# Mutating an antibody against the sulfurtransferase TusA

Target, TusA from Gammaproteobacteria: MAVQPDDVLDACGLPCPLPLLKAKQGLARLKAGQLLEVIATDAGSWRDFETFAEQSIHELVAREERGERFHYWIRKGEEPVS

Starting antibody Fv: VH: QVQLVQSGAEVKKPGSSVKVSCKASGGNLAFLTISWVRQAPGQGLEWMGWILIDLGITNYAQKFQGRVIITADESSNTAYMELNSLKSEDTAVYYCAKGSLVINRDGRIYNRGYFYIWGQGTMVTVSS VL: DIVLTQTPLSLPVSLGDQASISCRSSQSLVDKYGDNYLHWYLQKPGQSPKLLIYKASNRKSGVPDRFSGSGSGTDFTLKISRVEAEDLGVYFCSQDLDDSPVTFGAGTKLELK

The two are predicted to dock like this:
Amino acid sequence: MAVQPDDVLDACGLPCPLPLLKAKQGLARLKAGQLLEVIATDAGSWRDFETFAEQSIHELVAREERGERFHYWIRKGEEPVS
Amino acid sequence: QVQLVQSGAEVKKPGSSVKVSCKASGGNLAFLTISWVRQAPGQGLEWMGWILIDLGITNYAQKFQGRVIITADESSNTAYMELNSLKSEDTAVYYCAKGSLVINRDGRIYNRGYFYIWGQGTMVTVSS
Amino acid sequence: DIVLTQTPLSLPVSLGDQASISCRSSQSLVDKYGDNYLHWYLQKPGQSPKLLIYKASNRKSGVPDRFSGSGSGTDFTLKISRVEAEDLGVYFCSQDLDDSPVTFGAGTKLELK
Repeated sequence: MAVQPDDVLDACGLPCPLPLLKAKQGLARLKAGQLLEVIATDAGSWRDFETFAEQSIHELVAREERGERFHYWIRKGEEPVS
Repeated sequence: QVQLVQSGAEVKKPGSSVKVSCKASGGNLAFLTISWVRQAPGQGLEWMGWILIDLGITNYAQKFQGRVIITADESSNTAYMELNSLKSEDTAVYYCAKGSLVINRDGRIYNRGYFYIWGQGTMVTVSS
Repeated sequence: DIVLTQTPLSLPVSLGDQASISCRSSQSLVDKYGDNYLHWYLQKPGQSPKLLIYKASNRKSGVPDRFSGSGSGTDFTLKISRVEAEDLGVYFCSQDLDDSPVTFGAGTKLELK
């Protein structure tokens, strides 16, 4: 697939919950609407990223099991400003 | 936030075709998946199929196989649903809705269909 | 295709009542990770459906806590603890288990007595 994320986070080798924690930091650095790709190897990340996106303003646009790696594409949501 | 805007209402004669558009906007739209769901007046919701715009991959509900053609223009982030050989029972509001993409290790590709984002709907009336 | 059967089809209430809507699936909606892929939508007249509950029991952001979903496998329930006027409309359950075709229940109309 010819996908162009706005940033890529390599979280391979990190045990849960570290891929998610790093993804949250990565999303904080992005602008609303931008796309973060996260690459992880811990299988627990599969449900973690879905649960995180569903409980947040962000959107899990796609996820892929590719060999021993998992790929997540997360679009940063619009944060309310107060 | 991603928004879906659909083309306007259509009045069609039996035997003709209709093509409804759904344009997505808002941010990086990679992996855009669009489902089409229709609702006849006073009736429930009926899923018709979906498309992954980036690759043109489609899946159709069996009921519509052979009559529906779902296409896309990736450069404009627009999906199209064309329904052929229209009958009066095809009178309905046609919605587009956004899901998310899943690709399994075995290569299966599918669309998670709890839809957060819906277009406004397009009324298609089929009458003689 | 997976058939979803909603009961009742019409549910007359007074404001402030508790409401309960059932959705039964022709087969289990549990995926390989143990999640139940049954969702609830509210459609008000003239509007697109709005997602209320995803994966059986999880409220979508912005949905009041008077809405709750429960159930597992084949039997699911949506409850409204105190019905308000804005809750009136048609409720649909939906499933999207794995790569199965998406299907919807026939709907339950929540309306004033």

The site centres on a target strand, E59 to E65, bordered by helix residues W46, R47, E50 and E54 and by a patch including the N-terminus, W73 and R75. Target residues have no prefix. H: and L: mark the antibody's heavy and light chains, each numbered sequentially.

Every structure and outcome here is computed, not measured. Each round mutates the best design so far, called the reference.

## 1. H:R105->Y/L:Y54->F

H:R105 in CDR-H3 hydrogen-bonds to E65 and the G67 backbone, while framework residue L:Y54 rests against E54. Is the double mutant a weaker or stronger partner for TusA?

Prediction: Apparently neither, so the reference stays. H:Y105 still touches E65 but loses the hydrogen bonds, while L:F54 spreads across T51, E54 and Q55. Losses and gains may cancel.

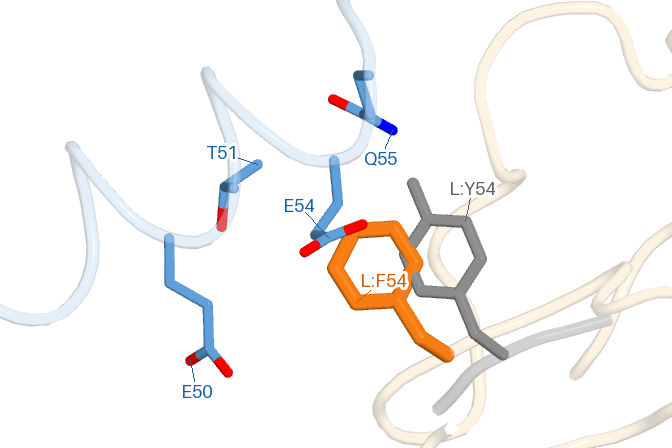
L:Y54->F beside E50, T51, E54 and Q55, with the old side chain gray, the new one orange and target residues blue. In every panel, a dashed line is a polar contact in that particular model; the text goes by what most predictions agree on, which may be fewer bonds.

## 2. H:N104->M

H:N104 in CDR-H3 only grazes W46 and E65. Assume methionine replaces it. Is binding predicted to drop?

Prediction: No, it is predicted to rise, and this becomes the reference. H:M104 settles against W46 and E65, and H:S100 gains hydrogen bonds to the L60 and V61 backbone. The longer, nonpolar side chain probably covers this surface better.

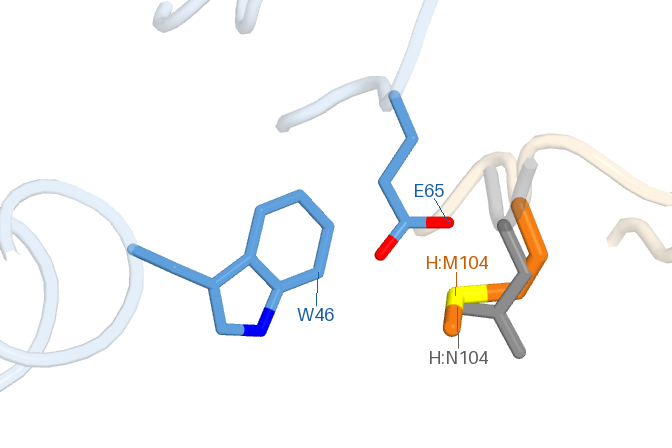
H:N104->M with W46 and E65.

## 3. H:Y116->K

H:Y116 in CDR-H3 brushes E54 and E59. Does lysine here strengthen, weaken or preserve binding?

Prediction: It strengthens binding greatly, by this estimate, and joins H:M104 in the reference. Yet H:K116 holds no steady contact. Instead, H:V102 gains a backbone hydrogen bond with V61, and H:L101 now lies against L60 and R63, suggesting that the loop slips by one residue along the target strand. This new register may explain the gain, as may added positive charge near the glutamates.

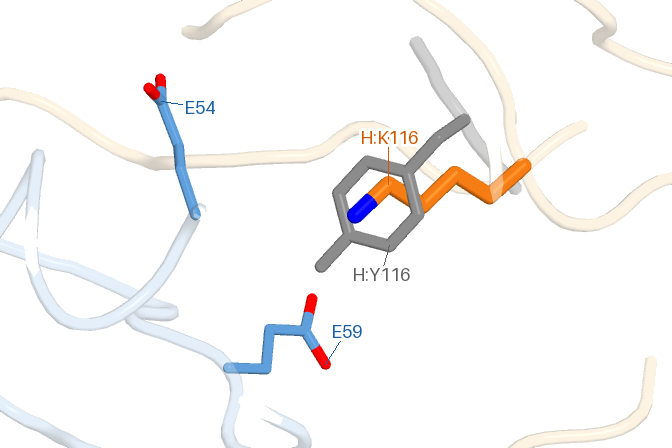
H:Y116->K with E54 and E59.

## 4. H:S100->H/L:K55->R

H:S100 in CDR-H3 skims E59, L60 and V61, and L:K55 in CDR-L2 forms salt bridges with E50 and E54. Can this variant out-bind the reference?

Prediction: No, it falls far short. The pose shifts, with H:H100 against E50, L60 and V61. L:R55 keeps the E50 bridge and hydrogen-bonds to T51, but loses E54 and approaches the positive R47. Backbone pairing with V61 reverts to H:L101. Either mutation could be responsible.

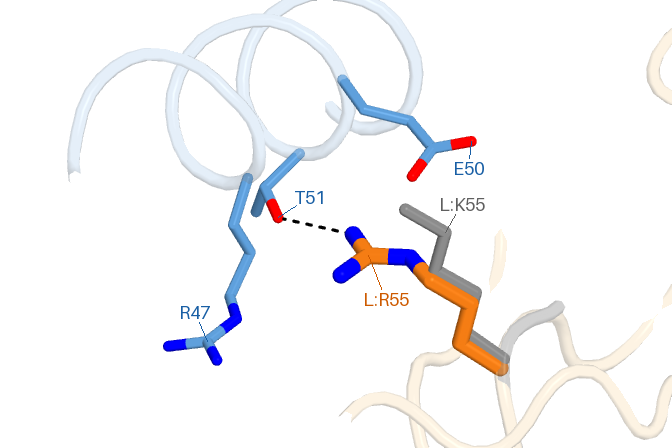
L:K55->R with R47, E50 and T51, the old binder overlaid on the new pose.

## 5. H:S100->H

Now H:S100, lightly touching E59 to V61, changes alone. Is the histidine variant a weaker or stronger partner?

Prediction: Much weaker, it appears. H:H100 leans on V61, and backbone pairing again passes from H:V102 to H:L101. Histidine alone is enough for a large loss, probably because the reference's loop register leaves no room for a ring.

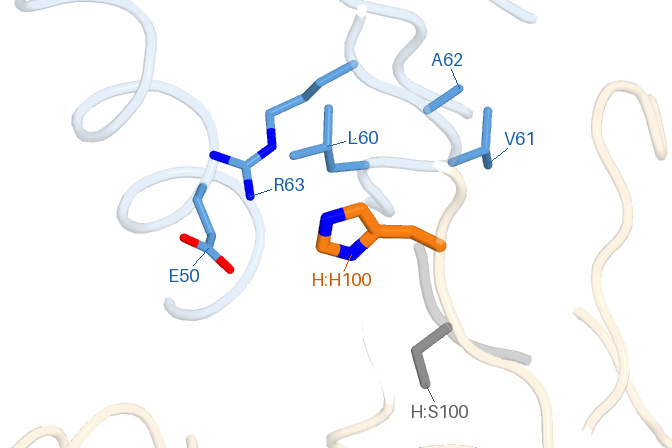
H:S100->H with E50 and L60 to R63.

## 6. H:L101->F

H:L101 in CDR-H3 lies along L60, V61, A62 and R63. Suppose it becomes phenylalanine. Is binding predicted to drop?

Prediction: Yes, sharply. H:F101 meets M1 and A62, the pose moves, and H:N28 loses its hydrogen bonds to Q4 and D6. Although still hydrophobic, the larger, rigid side chain seems unable to fit where leucine does.

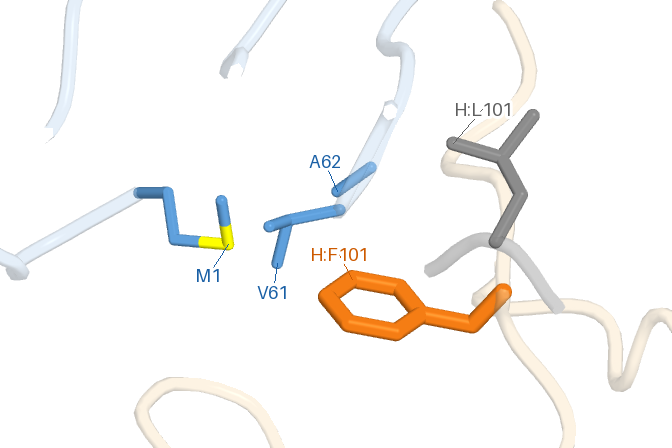
H:L101->F with M1, V61 and A62, the old binder overlaid on the new pose.

## 7. H:L29->E

H:L29 in CDR-H1 has only glancing contact with R75. What is the best estimate for glutamate here: stronger, weaker or unchanged binding?

Prediction: Far weaker. H:E29 forms no salt bridge with R75, and neighbouring H:N28 lets go of Q4, D6 and L35. Leucine may support the loop's shape, which would make it important despite its slight target contact.

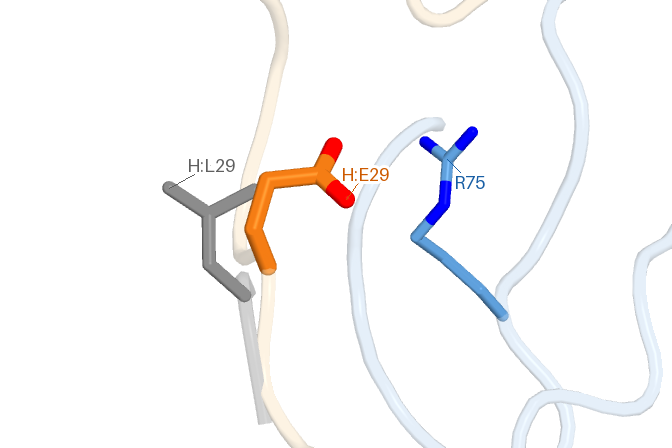
H:L29->E with R75.

## 8. L:S61->Q

L:S61 in CDR-L2 has no lasting contact with TusA. Can the glutamine variant out-bind the reference?

Prediction: No, it ties and is not kept. L:Q61 just reaches I57 and P80, apparently too lightly to matter.

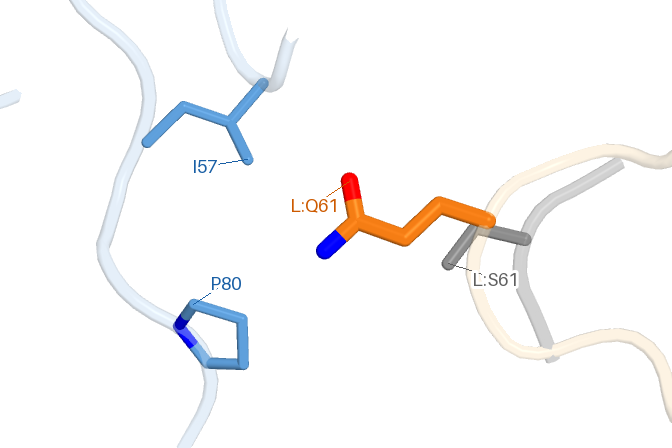
L:S61->Q with I57 and P80.

## 9. L:K60->R/L:S61->Q

Neither of these CDR-L2 residues consistently touches the target. Is the double mutant a weaker or stronger partner?

Prediction: Apparently neither, and the reference stands. L:R60 stays clear of TusA, and L:Q61 only brushes I57. Both positions seem to lie outside the working interface.

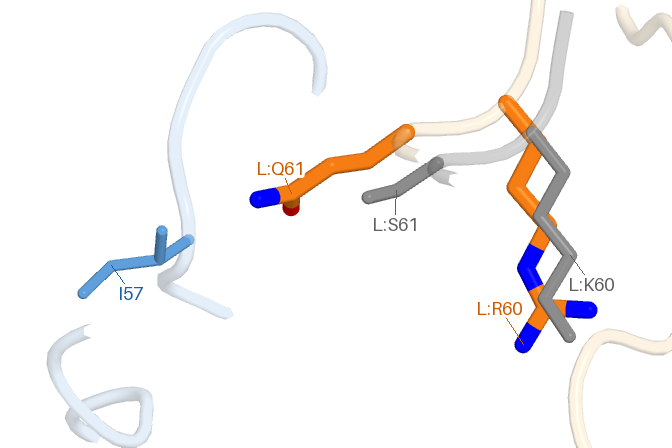
L:K60->R/L:S61->Q with I57.

## 10. H:R105->Y

In the current reference, H:R105 lies against W46 and forms a salt bridge with E65. Assume tyrosine is introduced alone. Is binding predicted to drop?

Prediction: Yes, steeply. H:Y105 touches E65 but gives up the bridge and W46. In round 1 the arginine has neither interaction to lose, which may explain that tie, although L:Y54->F could also compensate there. A mutation's cost can depend on its background.

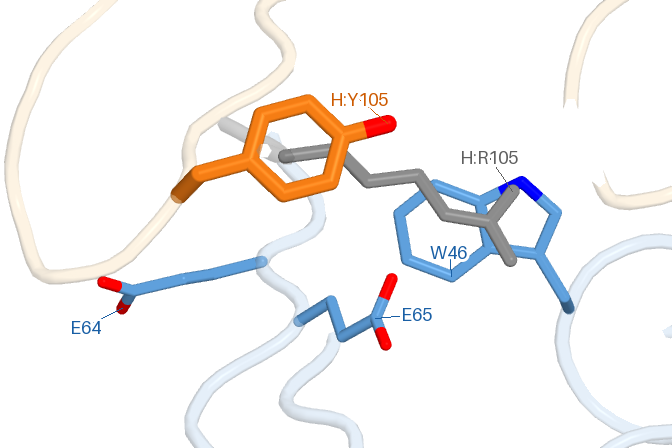
H:R105->Y with W46, E64 and E65.

## 11. L:K55->R/L:S61->Q

L:K55 bridges E50 and E54, while L:S61 has no regular partner. Does this pair of mutations strengthen, weaken or preserve binding?

Prediction: It weakens binding, by this estimate. L:R55 bridges only E50, and L:Q61 makes no stable contact. Since L:S61->Q alone is neutral, arginine is the likely cause. It keeps the charge, but its shape seems less suited to engaging both glutamates.

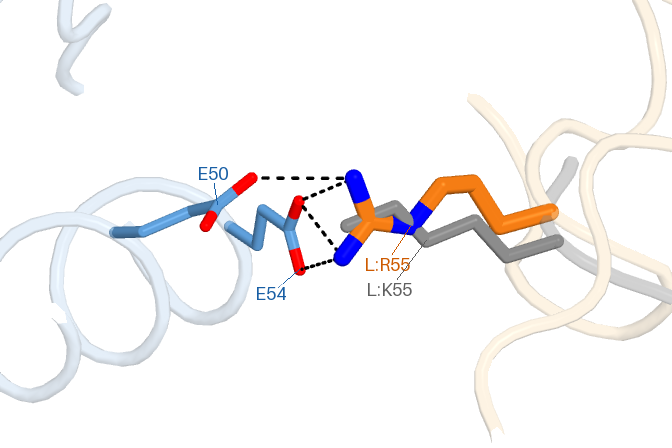
L:K55->R with E50 and E54.

## 12. H:S100->H/H:Y114->M

In CDR-H3, H:S100 skims E59 to V61, and H:Y114 grazes E54. Can this variant out-bind the reference?

Prediction: No, it falls far short. H:H100 contacts E50, L60 and V61 and hydrogen-bonds to R63, while H:M114 meets E50 and E54. But the pose shifts, separating H:F31 from V61 and H:L101 from L60. Round 5 points to the histidine, and the methionine's own effect is unknown.

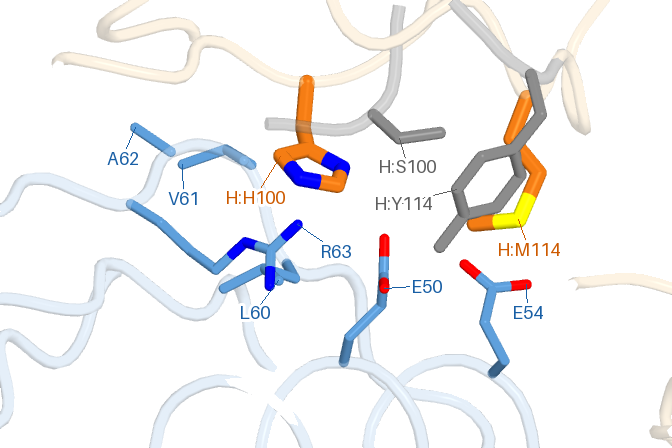
H:S100->H/H:Y114->M with E50, E54 and L60 to R63, the old binder overlaid on the new pose.

## 13. H:K98->E

H:K98, at the base of CDR-H3, forms a salt bridge with E59 but also sits near the positive R75. Is the glutamate variant a weaker or stronger partner?

Prediction: Much weaker, it appears, and no reliable pose emerges. Reversing the charge probably turns attraction to E59 into repulsion, which any pull from R75 fails to offset.

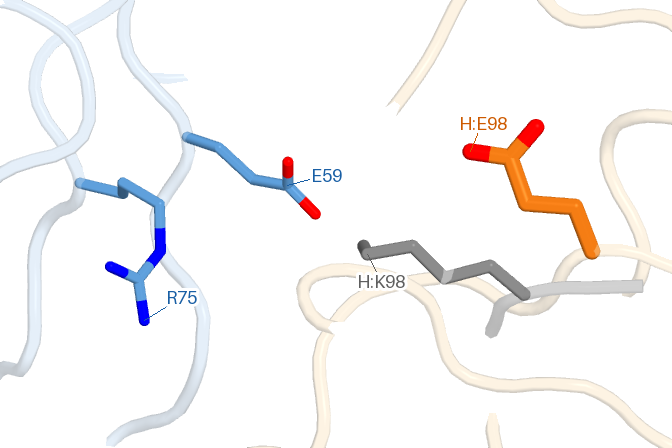
H:K98->E with E59 and R75.

## 14. H:F31->I

H:F31 in CDR-H1 nestles among M1, V3, V61, A62 and W73. Suppose isoleucine takes its place. Is binding predicted to drop?

Prediction: Yes, heavily. The antibody cannot be placed with confidence, so its new contacts are unknown. A smaller, branched side chain probably cannot span this hydrophobic patch as the aromatic ring does.

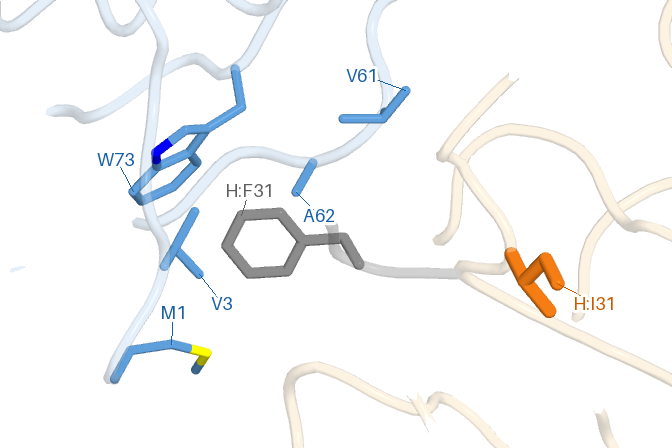
H:F31->I with M1, V3, V61, A62 and W73, the variant overlaid on the earlier pose.

## 15. H:I103->L

H:I103 in CDR-H3 rests on W46. Does its isomer leucine strengthen, weaken or preserve binding?

Prediction: It weakens binding greatly, by this estimate. H:L103 contacts R63 instead of W46, and H:N28 loses its hydrogen bonds to Q4 and D6. Isoleucine branches close to the backbone, which favors an extended strand and may hold the loop in position.

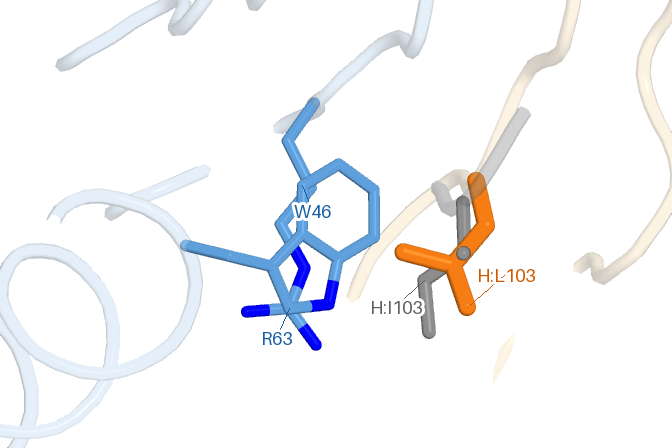
H:I103->L with W46 and R63.

## 16. H:N28->F

H:N28 in CDR-H1 hydrogen-bonds through its side chain to D6 and the Q4 backbone, and through its backbone to G33 and R75. It also touches L35. Can the phenylalanine variant out-bind the reference?

Prediction: No, it falls far short. H:F28 merely rests against G33 and R75. Nonpolar contact seems a poor substitute for the hydrogen-bond network.

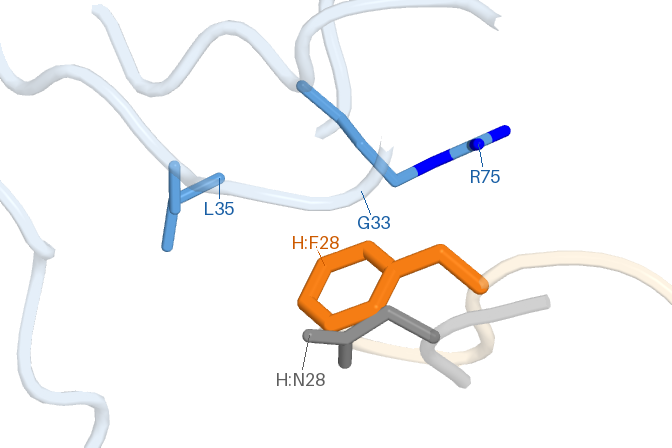
H:N28->F with G33, L35 and R75, the old binder overlaid on the new pose.

## 17. H:M104->E

In the reference, H:M104 touches M1 and E64 and pairs its backbone with R63 and E65. Is the glutamate variant a weaker or stronger partner?

Prediction: Much weaker, it appears. H:E104 loses these contacts and sits near the negative E65, while strand pairing returns to H:L101. Charge repulsion and lost nonpolar packing probably push the loop out of register.

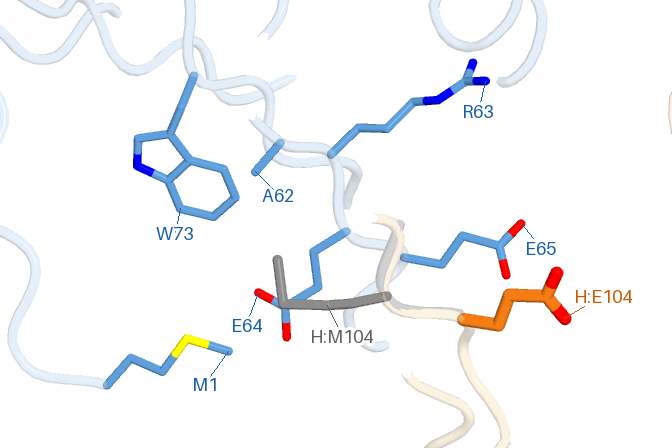
H:M104->E with M1, A62 to E65, and W73.

## 18. L:Y33->D/L:Y37->R

In CDR-L1, L:Y33 leans on R47, and L:Y37 just reaches E50. Assume both mutations are introduced. Is binding predicted to drop?

Prediction: No, it is predicted to rise, and this becomes the reference. L:D33 forms a salt bridge with R63 and a backbone hydrogen bond to R47, while L:R37 has no persistent contact. H:I103 also gains contact with R63, and H:M104 with W73. The new bridge is a plausible contributor, but neither mutation is tested alone, so the gain belongs to the pair.

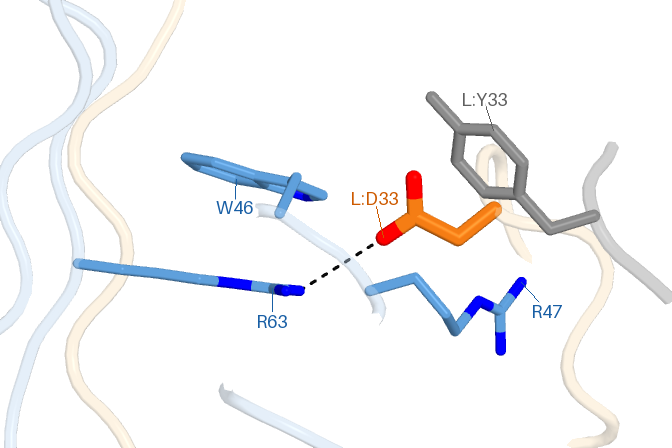
L:Y33->D with W46, R47 and R63, the old binder overlaid on the new pose.

## What TusA wants from a binder

The best design carries H:N104->M/H:Y116->K/L:Y33->D/L:Y37->R. It is predicted to bind far better than the start, with a confidently modelled interface.

Final sequence: VH: QVQLVQSGAEVKKPGSSVKVSCKASGGNLAFLTISWVRQAPGQGLEWMGWILIDLGITNYAQKFQGRVIITADESSNTAYMELNSLKSEDTAVYYCAKGSLVIMRDGRIYNRGYFKIWGQGTMVTVSS VL: DIVLTQTPLSLPVSLGDQASISCRSSQSLVDKDGDNRLHWYLQKPGQSPKLLIYKASNRKSGVPDRFSGSGSGTDFTLKISRVEAEDLGVYFCSQDLDDSPVTFGAGTKLELK

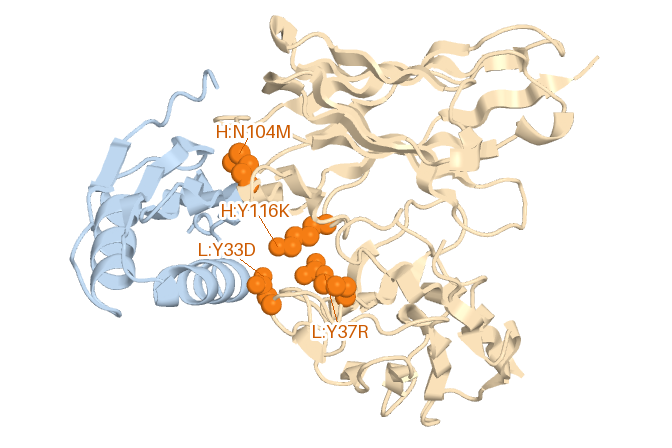
The final complex, with TusA pale blue, the antibody pale orange and side chains that differ from the start as orange spheres.

The predictions favor a CDR-H3 that pairs with the target strand from V61 to E65 through the backbones of H:V102 and H:M104. Its preferred side chains are a small serine at H:100, leucine at H:101, isoleucine against W46 at H:103 and nonpolar methionine at H:104. Lysine at H:116 appears to help indirectly. In CDR-H1, they favor hydrogen-bonding H:N28, hydrophobic H:L29 and aromatic H:F31.

Around this core, they favor matched charges: H:K98 with E59, H:R105 with E65, L:K55 with E50 and E54, and L:D33, introduced alongside L:R37, with R63. The changes tried at L:60 and L:61 offer no predicted gain.

They disfavor rings at H:28, H:100 and H:101, and glutamate at H:29, H:98 and H:104. Even conservative swaps at H:103 and L:55 appear to cost predicted binding, suggesting that this site needs the shape of a side chain to match as well as its chemistry.